Student: The site on this plasmid stabilization protein from Verrucomicrobiaceae mixes nonpolar side chains with acidic and basic ones, mostly on helices. How can a nanobody cover the oily parts while accommodating the charges?

The target is MTVHVLRSAHEDILKAARFYEKQEKGLGERVIAFLETEVMKLGETAGIHPVHRGFYRAVVQGAFPYYLIYYTVDSKGVHVRAILDHRRNPSKIRRRLRDV

The starting nanobody is QVQLVESGGGLVQAGGSLRLSCAASGRLIGVVYMGWFRQAQGKEREFVATIYWLSDDTYYTNSVKGRFTISRDDATNTVYLQMNSLKPEDTAIYYCAAARASRGGNVDSESNYNYWGQGTQVTVSS

In silico complex, binder last:
């Protein structure tokens, strides 16, 4: 399946990368490469993840295991809508998902 | 697949100002530099300025430092080049360019930029 990263999810990736880049030069690009890889895997695994509040939710594993990928699937493919740090307050995550 | 669209070029008198815009669209994951090159008639294309999207870092060629300012708008994926105190030697076609995640290459080398706009003409008259 084709994977589409919506603007909201791209902004989430940039926010994550900038957070890590401030901690160590070059770490932001490693986070981008890691998250891009995890997002592209959804082209093969779309639809197998549990549904949470109307979105499929993939729990990221590996080098940066802090993220939840929220996505939907239709005839045009996989639509990645948010990439959120699962250490955040659950109510903030719910609020964010109403807007995507 | 990244599309870059420049705007804001034109004719201006020496000492004047122009603001160039470059709007990016398409698959933007992994694009970490966006910036400007320029090509004057009969010359090779040269680096002007670039901005790193993962920090506040900006880079300028020496001849434009203090006169040109590069900035970005994350909400619109747009990069701006504010060009002040323009000189006739700034006359060129200005190209927007974008680079994917680098492996430590030079930010001023056009070979490191993967995507290019069509260019916008800037003409500075005396």
């Amino acid at each position: 399946m084709t994977v589409h990263v919506l603007r909201s999810a791209h902004e989430d990736i940039l926010k994550a990368a900038r957070f890590y880049e401030k901690q160590e030069k070059g770490l932001g690009e490693r986070v981008i490469a890691f998250l891009e890889t995890e997002v592209m895997k959804l082209g093969e695994t779309a639809g197998i993840h549990p549904v949470h509040r109307g979105f499929y939710r993939a729990v990221v594993q590996g080098a940066f295991p802090y993220y939840l990928i929220y996505y939907t699937v239709d005839s045009k493919g996989v639509h990645v809508r948010a990439i959120l740090d699962h250490r955040r307050n659950p109510s903030k995550i719910r609020r964010r998902l109403r807007d995507v | 697949q990244v599309q870059l669209v420049e705007s804001g070029g034109g004719l201006v008198q020496a000492g004047g100002s122009l603001r160039l815009s470059c709007a990016a669209s398409g698959r933007l994951i992994g694009v970490v530099y966006m910036g400007w090159f320029r090509q004057a008639q009969g010359k090779e294309r040269e680096f002007v300025a670039t901005i790193y999207w993962l920090s506040d870092d900006t880079y300028y060629t020496n001849s434009v430092k203090g006169r040109f300012t590069i900035s970005r708008d994350d909400a619109t994926n747009t990069v701006y080049l504010q060009m002040n105190s323009l000189k006739p030697e700034d006359t060129a076609i200005y190209y927007c360019a974008a680079a994917r995640a680098s492996r430590g290459g030079n930010v001023d080398s056009e070979s490191n930029y993967n995507y290019w706009g069509q260019g916008t003409q800037v003409t500075v008259s005396s």

Tutor: All the structures and binding effects here are computed, not measured. Numbering runs sequentially along each chain. Initially, the binder's CDR1 loop lies against the target's V5, H10, I13, E29 and E36, CDR2 reaches L14, A17, R18 and E29, and CDR3 meets E29 and E36. Each design is compared with the incumbent, the best so far.

Student: What do L28Y and V31I in CDR1 do?

Tutor: Predicted binding is essentially unchanged, so the starting design remains the incumbent. Tyrosine rests against the target's H10 as leucine does, and neither residue at 31 makes steady contact.

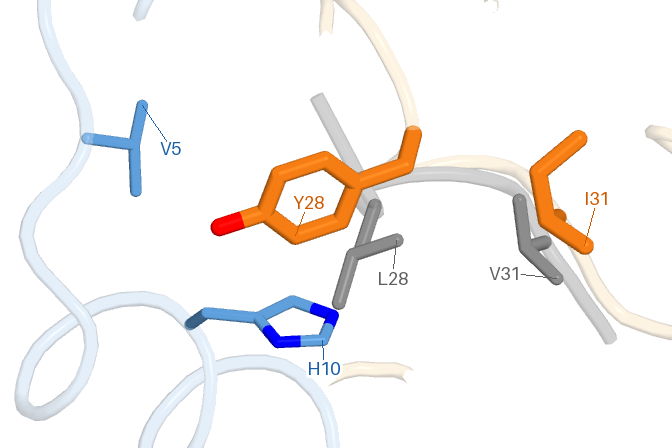
L28Y and V31I near the target's V5 and H10, with old side chains gray, new ones orange and target residues blue. These views use one predicted model apiece and draw its polar contacts as dashes; the discussion ignores those that don't recur across predictions.

Student: And L28S with L54N in CDR2?

Tutor: A large predicted loss, with no reliable pose. In the incumbent, L28 covers the target's H10, and L54 nestles among A17, G28, E29 and I32. Polar replacements probably suit these surfaces poorly, but the new contacts are unknown.

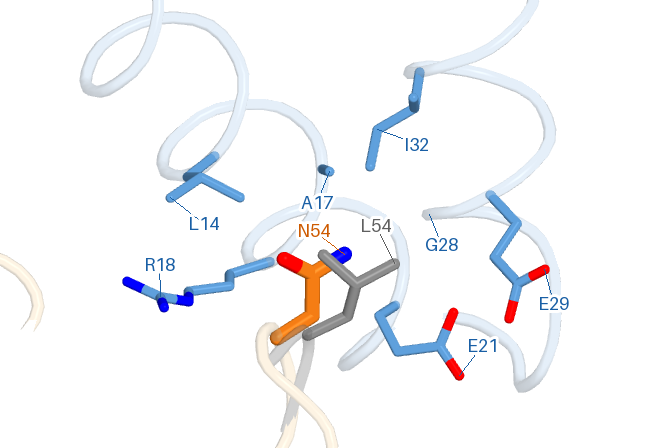
L54N overlaid on the earlier pose, near the target's A17, G28, E29 and I32.

Student: What about I29V in CDR1 with L54G?

Tutor: This is computed to be strongly unfavorable, and the binder's placement is again uncertain. I29 normally lies against the target's V5, I13 and E36. Valine trims a carbon there and glycine removes the whole side chain at 54, so lost nonpolar burial is a plausible cause.

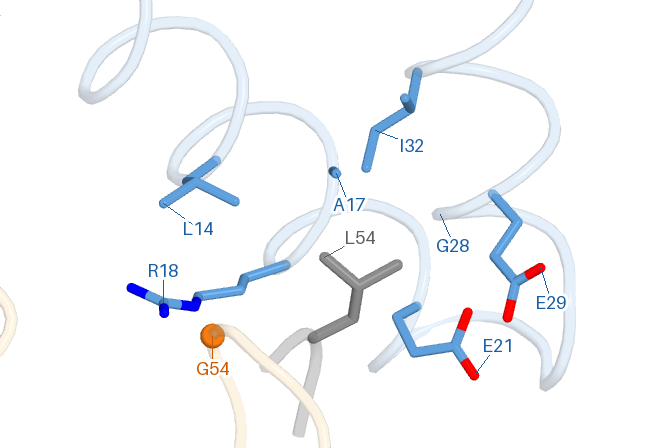
L54G overlaid on the earlier pose, beside the target's A17, G28, E29 and I32.

Student: How do V32R in CDR1 and Y52R in CDR2 fare?

Tutor: The modelled interaction gets much weaker. V32 and Y52 both lean on the target's E29, and Y52 hydrogen-bonds to it. R52 forms salt bridges with E21 and E29, but R32 only grazes E29. The pose shifts, costing the binder's R100 its salt bridge with E36. New charge pairs apparently cannot repay the disturbed fit.

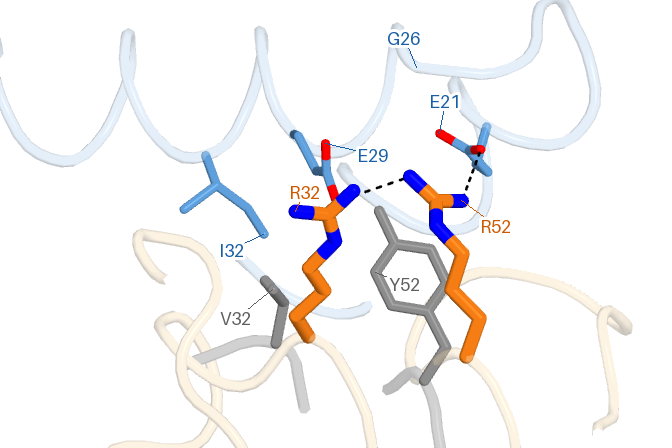
Y52R and V32R with the target's E21, E29 and I32.

Student: Suppose we take I29S with L54F?

Tutor: The predicted effect is negative. Serine keeps the target's V5 and hydrogen-bonds to E36, but abandons I13. Phenylalanine reaches R18 and E21 while leaving E29, and the binder's Y52 loses E29 too. Either the reduced nonpolar cover or the rearrangement could be responsible.

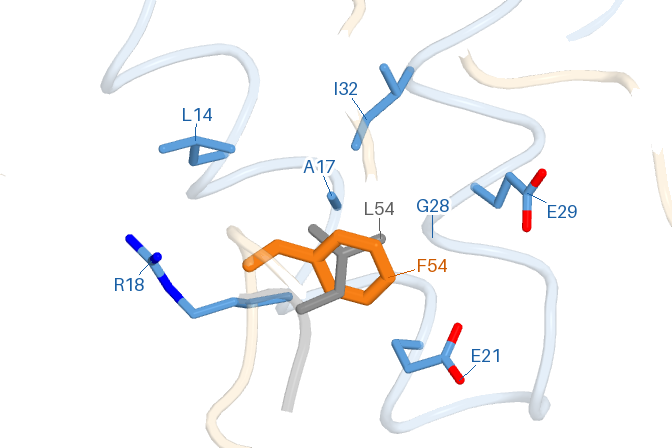
L54F among the target's A17, R18, E21, G28 and I32.

Student: And W53L in CDR2 with S102N in CDR3?

Tutor: There is no clear predicted change, and the incumbent stays. Leucine gives up tryptophan's contact with the target's L14 but retains the backbone hydrogen bond to R18. Asparagine loses serine's backbone hydrogen bond to E29. Neither lost contact looks essential.

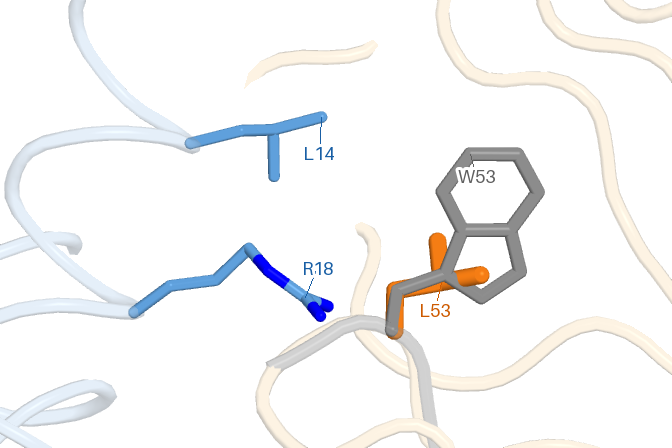
W53L beside the target's L14 and R18.

Student: What happens with R27L in CDR1 and A101Y in CDR3?

Tutor: Predicted binding is improved, and this becomes the incumbent. R27 only brushes the target's V3 and M40, whereas leucine settles on V5 and M40. A101 touches E29, while tyrosine covers I32 and A33 and hydrogen-bonds to E36. Its ring and hydroxyl seem suited to a nonpolar patch beside an acid, though either replacement could supply the gain.

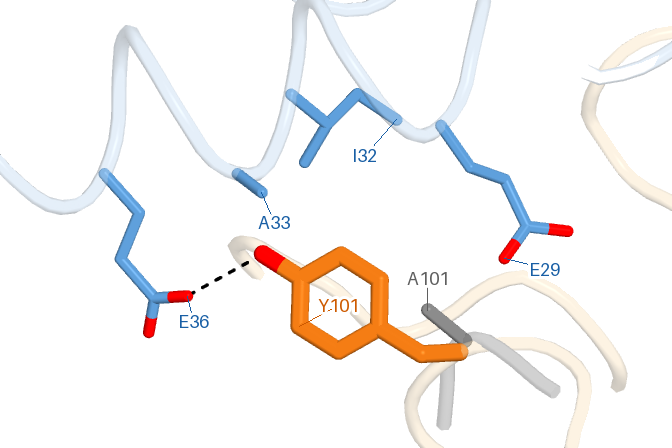
A101Y with the target's E29, I32, A33 and E36.

Student: How about I29R with S102R?

Tutor: Together they give a large predicted loss. R29 trades isoleucine's fit against the target's V5, I13, E36 and V39 for glancing contacts. R102 loses serine's hydrogen bonds to E29. Neither arginine forms a salt bridge, so nearby acids seem to offer little compensation.

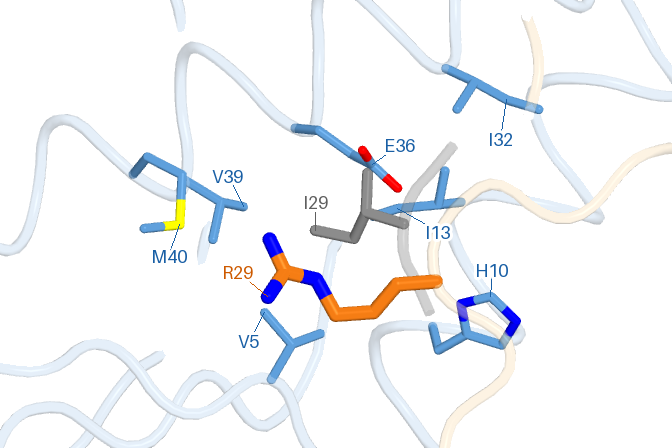
I29R near the target's V5, H10, I13, E36, V39 and M40.

Student: What do V32W and L54W give?

Tutor: The predicted effect is strongly negative, and no trustworthy pose emerges. In the incumbent, both positions sit against the target's E29, with L54 also beside A17 and G28. Two bulky rings may not fit there, but that is only an inference.

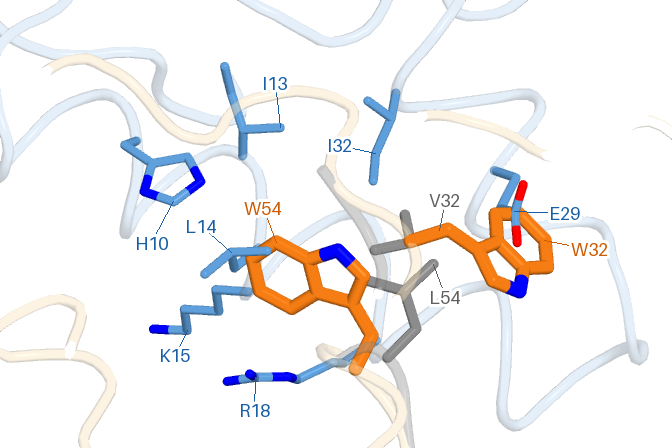
L54W and V32W overlaid on the earlier pose, near the target's L14, R18, E29 and I32.

Student: And W53L paired with N114Q in CDR3?

Tutor: The modelled interaction gets stronger, so both are carried forward. L53 again keeps the backbone bond to the target's R18 and leaves L14, while the binder's L54 adds contact with E21. Neither residue at 114 steadily touches the target. Since W53L was also in a neutral pair, the source of the gain is unclear.

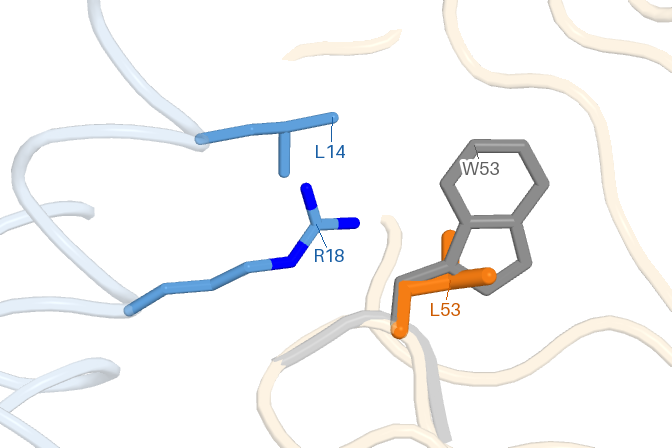
W53L with the target's L14 and R18.

Student: What about R103S and E110A, both in CDR3?

Tutor: Predicted binding stays about level, and neither is kept. These positions make no steady contact with the target before or after, which probably explains why removing their charges matters little.

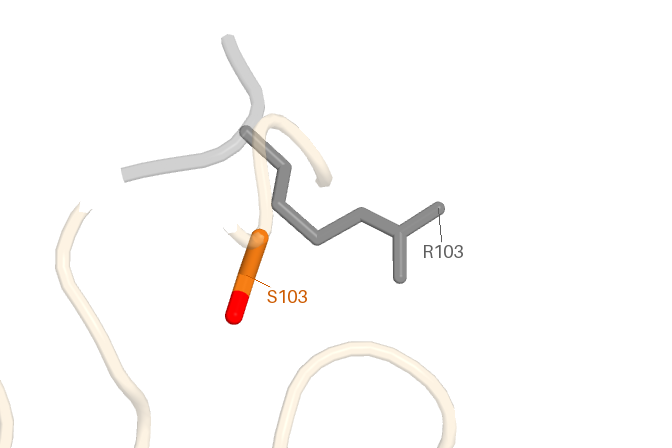
R103S with the old binder overlaid on the new pose, and no target residue close enough to draw.

Student: How does L28K with Y101E do?

Tutor: It is computed to be unfavorable. Lysine scarcely reaches the target's H10, where leucine makes steady contact. Glutamate surrenders tyrosine's contacts with I32, A33 and E36, and puts negative charge near E29, a likely mismatch.

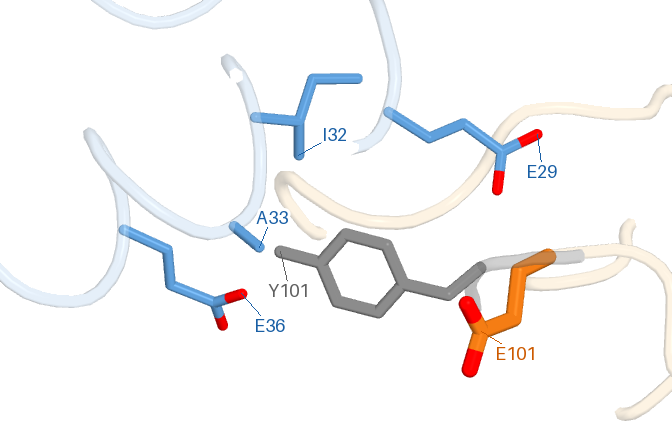
Y101E near the target's E29, I32, A33 and E36.

Student: And L27R with Y101A?

Tutor: Predicted binding is reduced. This reverses an accepted pair. R27 makes a salt bridge with the target's E36 but leaves V5 and M40, and alanine touches only E29. The salt bridge seems worth less than the nonpolar cover and tyrosine hydrogen bond together.

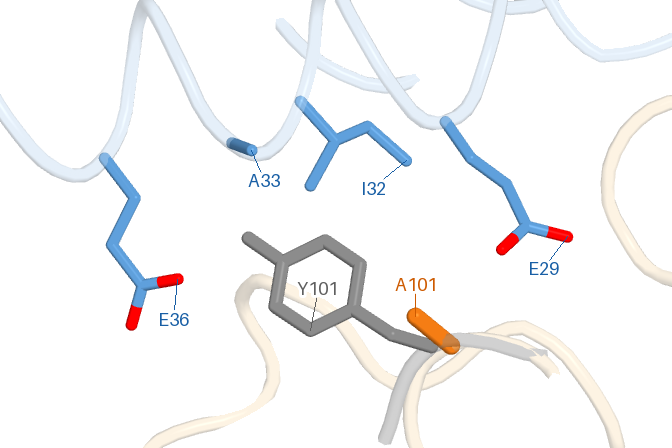
Y101A beside the target's E29, I32, A33 and E36.

Student: What follows from I29R and Y101R?

Tutor: The modelled interaction gets weaker. R29 loses isoleucine's hold on the target's I13 and only skims E36. R101 grazes E29 and leaves I32, A33 and E36. Neither pairs with an acid, which suggests that fit matters more here than opposite charge.

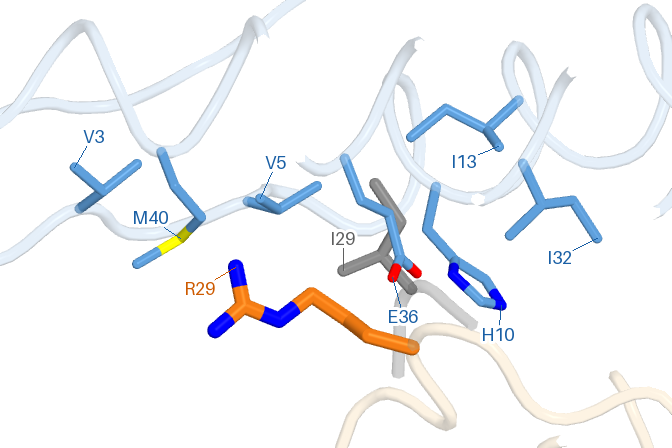
I29R among the target's V5, H10, I13, E36 and M40.

Student: And I29F with L53A?

Tutor: That brings a predicted loss. Phenylalanine keeps the target's I13 and E36 and adds V5, L35 and V39, while alanine preserves the backbone bond to R18. These contacts do not explain the result, and touching more residues need not mean a better fit.

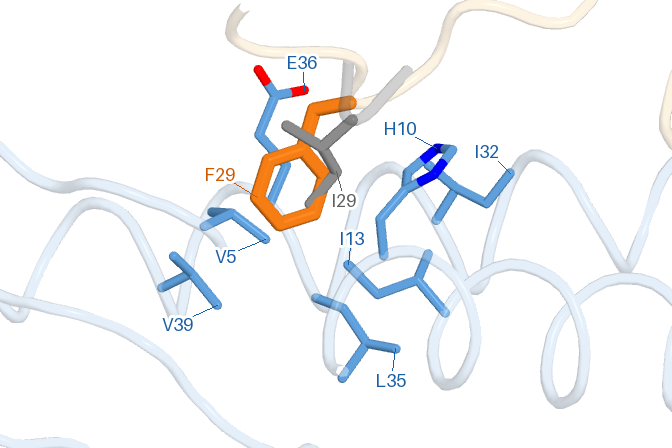
I29F with the target's V5, I13, L35, E36 and V39.

Student: What about L28Y with A99K in CDR3?

Tutor: The predicted effect is positive, giving a new incumbent. Tyrosine takes over leucine's contact with the target's H10, and position 99 makes no steady contact either way. Elsewhere, the binder's D56 gains a salt bridge with R18 and Y101 reaches E29, although S102 loses a hydrogen bond. L28Y was earlier part of a neutral pair, so it cannot take the credit alone.

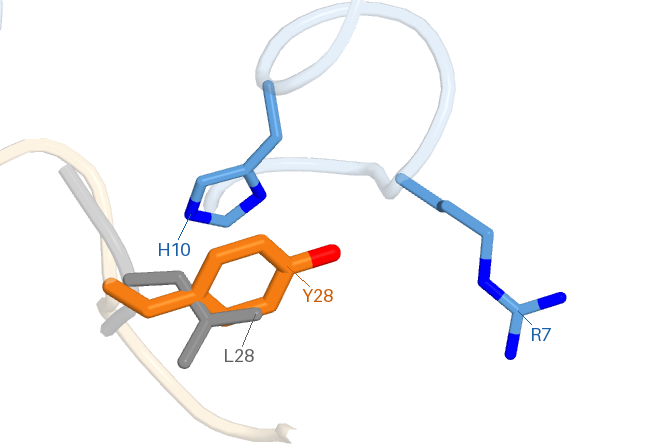
L28Y beside the target's R7 and H10.

Student: How do G26A and Y28V in CDR1 fare?

Tutor: They are computed to be unfavorable. Alanine loses glycine's faint contact with the target's H10, and valine hardly reaches it, unlike tyrosine. The binder's L27 also moves from V5 and M40 to H10. Valine may be too short, or the loop may need glycine's flexibility.

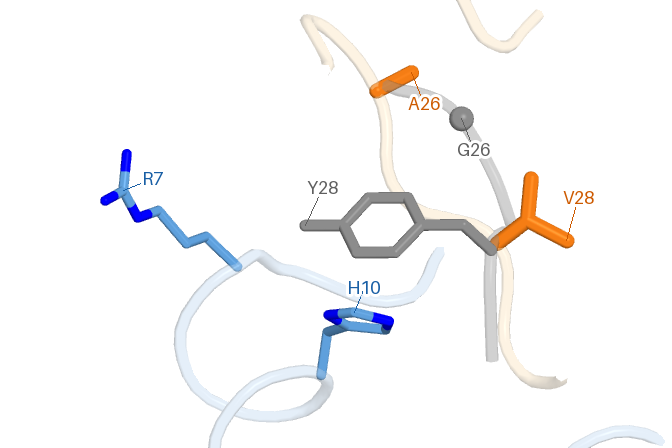
Y28V and G26A near the target's R7 and H10.

Student: And Y28L with Y101A?

Tutor: Predicted binding is sharply reduced. Leucine still covers the target's H10, but alanine retains only E29, losing I32, A33 and the hydrogen bond to E36. That points toward position 101, though both tyrosines are removed together.

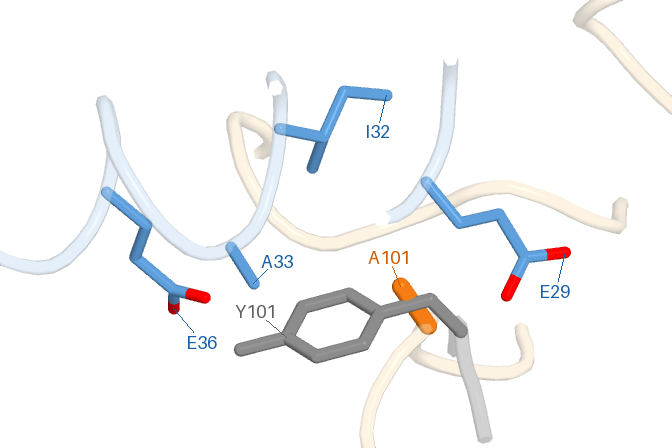
Y101A with the target's E29, I32, A33 and E36.

Student: What do Y28F and L54P do?

Tutor: The modelled interaction gets weaker. Phenylalanine stays on the target's H10. Proline keeps A17, E21 and G28 but loses E29, while the binder's Y52 loses its hydrogen bond to E29 and Y101 leaves I32. Proline's constrained backbone may disturb CDR2, though the missing hydroxyl at 28 could also matter.

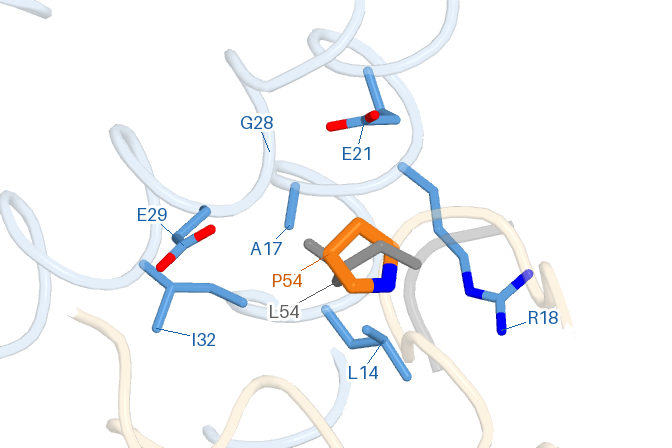
L54P near the target's A17, E21, G28 and E29.

Student: Which design is best overall?

Tutor: The incumbent carrying R27L, L28Y, W53L, A99K, A101Y and N114Q. Its predicted binding is much improved over the start, and its interface is modelled with confidence.

Its sequence is QVQLVESGGGLVQAGGSLRLSCAASGLYIGVVYMGWFRQAQGKEREFVATIYLLSDDTYYTNSVKGRFTISRDDATNTVYLQMNSLKPEDTAIYYCAAKRYSRGGNVDSESNYQYWGQGTQVTVSS

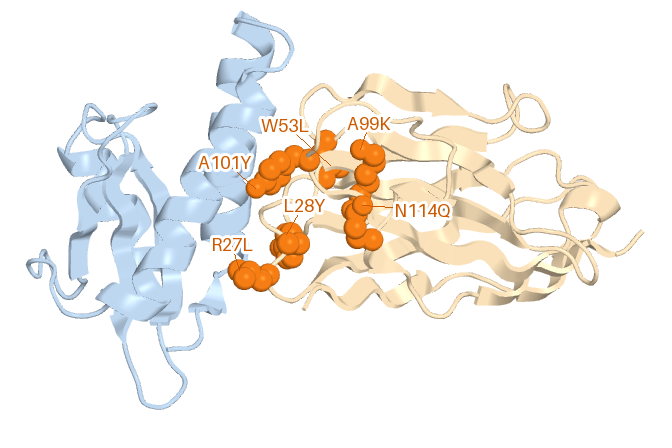
The whole final complex, with the target pale blue, the binder pale orange and side chains that differ from the start as orange spheres.

Student: So what does this target want from a binder?

Tutor: The predictions favor well-fitted nonpolar side chains with a few polar partners, although the paired replacements leave individual contributions uncertain. On the binder, that means leucine at 27 for the target's V5 and M40, isoleucine at 29 for I13 and V39, and leucine at 54 beside A17 and G28. Tyrosine at 101 covers I32 and A33 while bonding to E36, and tyrosine or leucine at 28 covers H10.

Around these, the binder's V32 and Y52 meet the target's E29, R100 pairs with E36, and D56 pairs with R18. Position 53 bonds to R18 through its backbone and needs no ring. The predictions discourage shrinking or enlarging 29 and 54, removing the tyrosine at 101, and putting charges into these packed positions merely because an opposite charge lies nearby.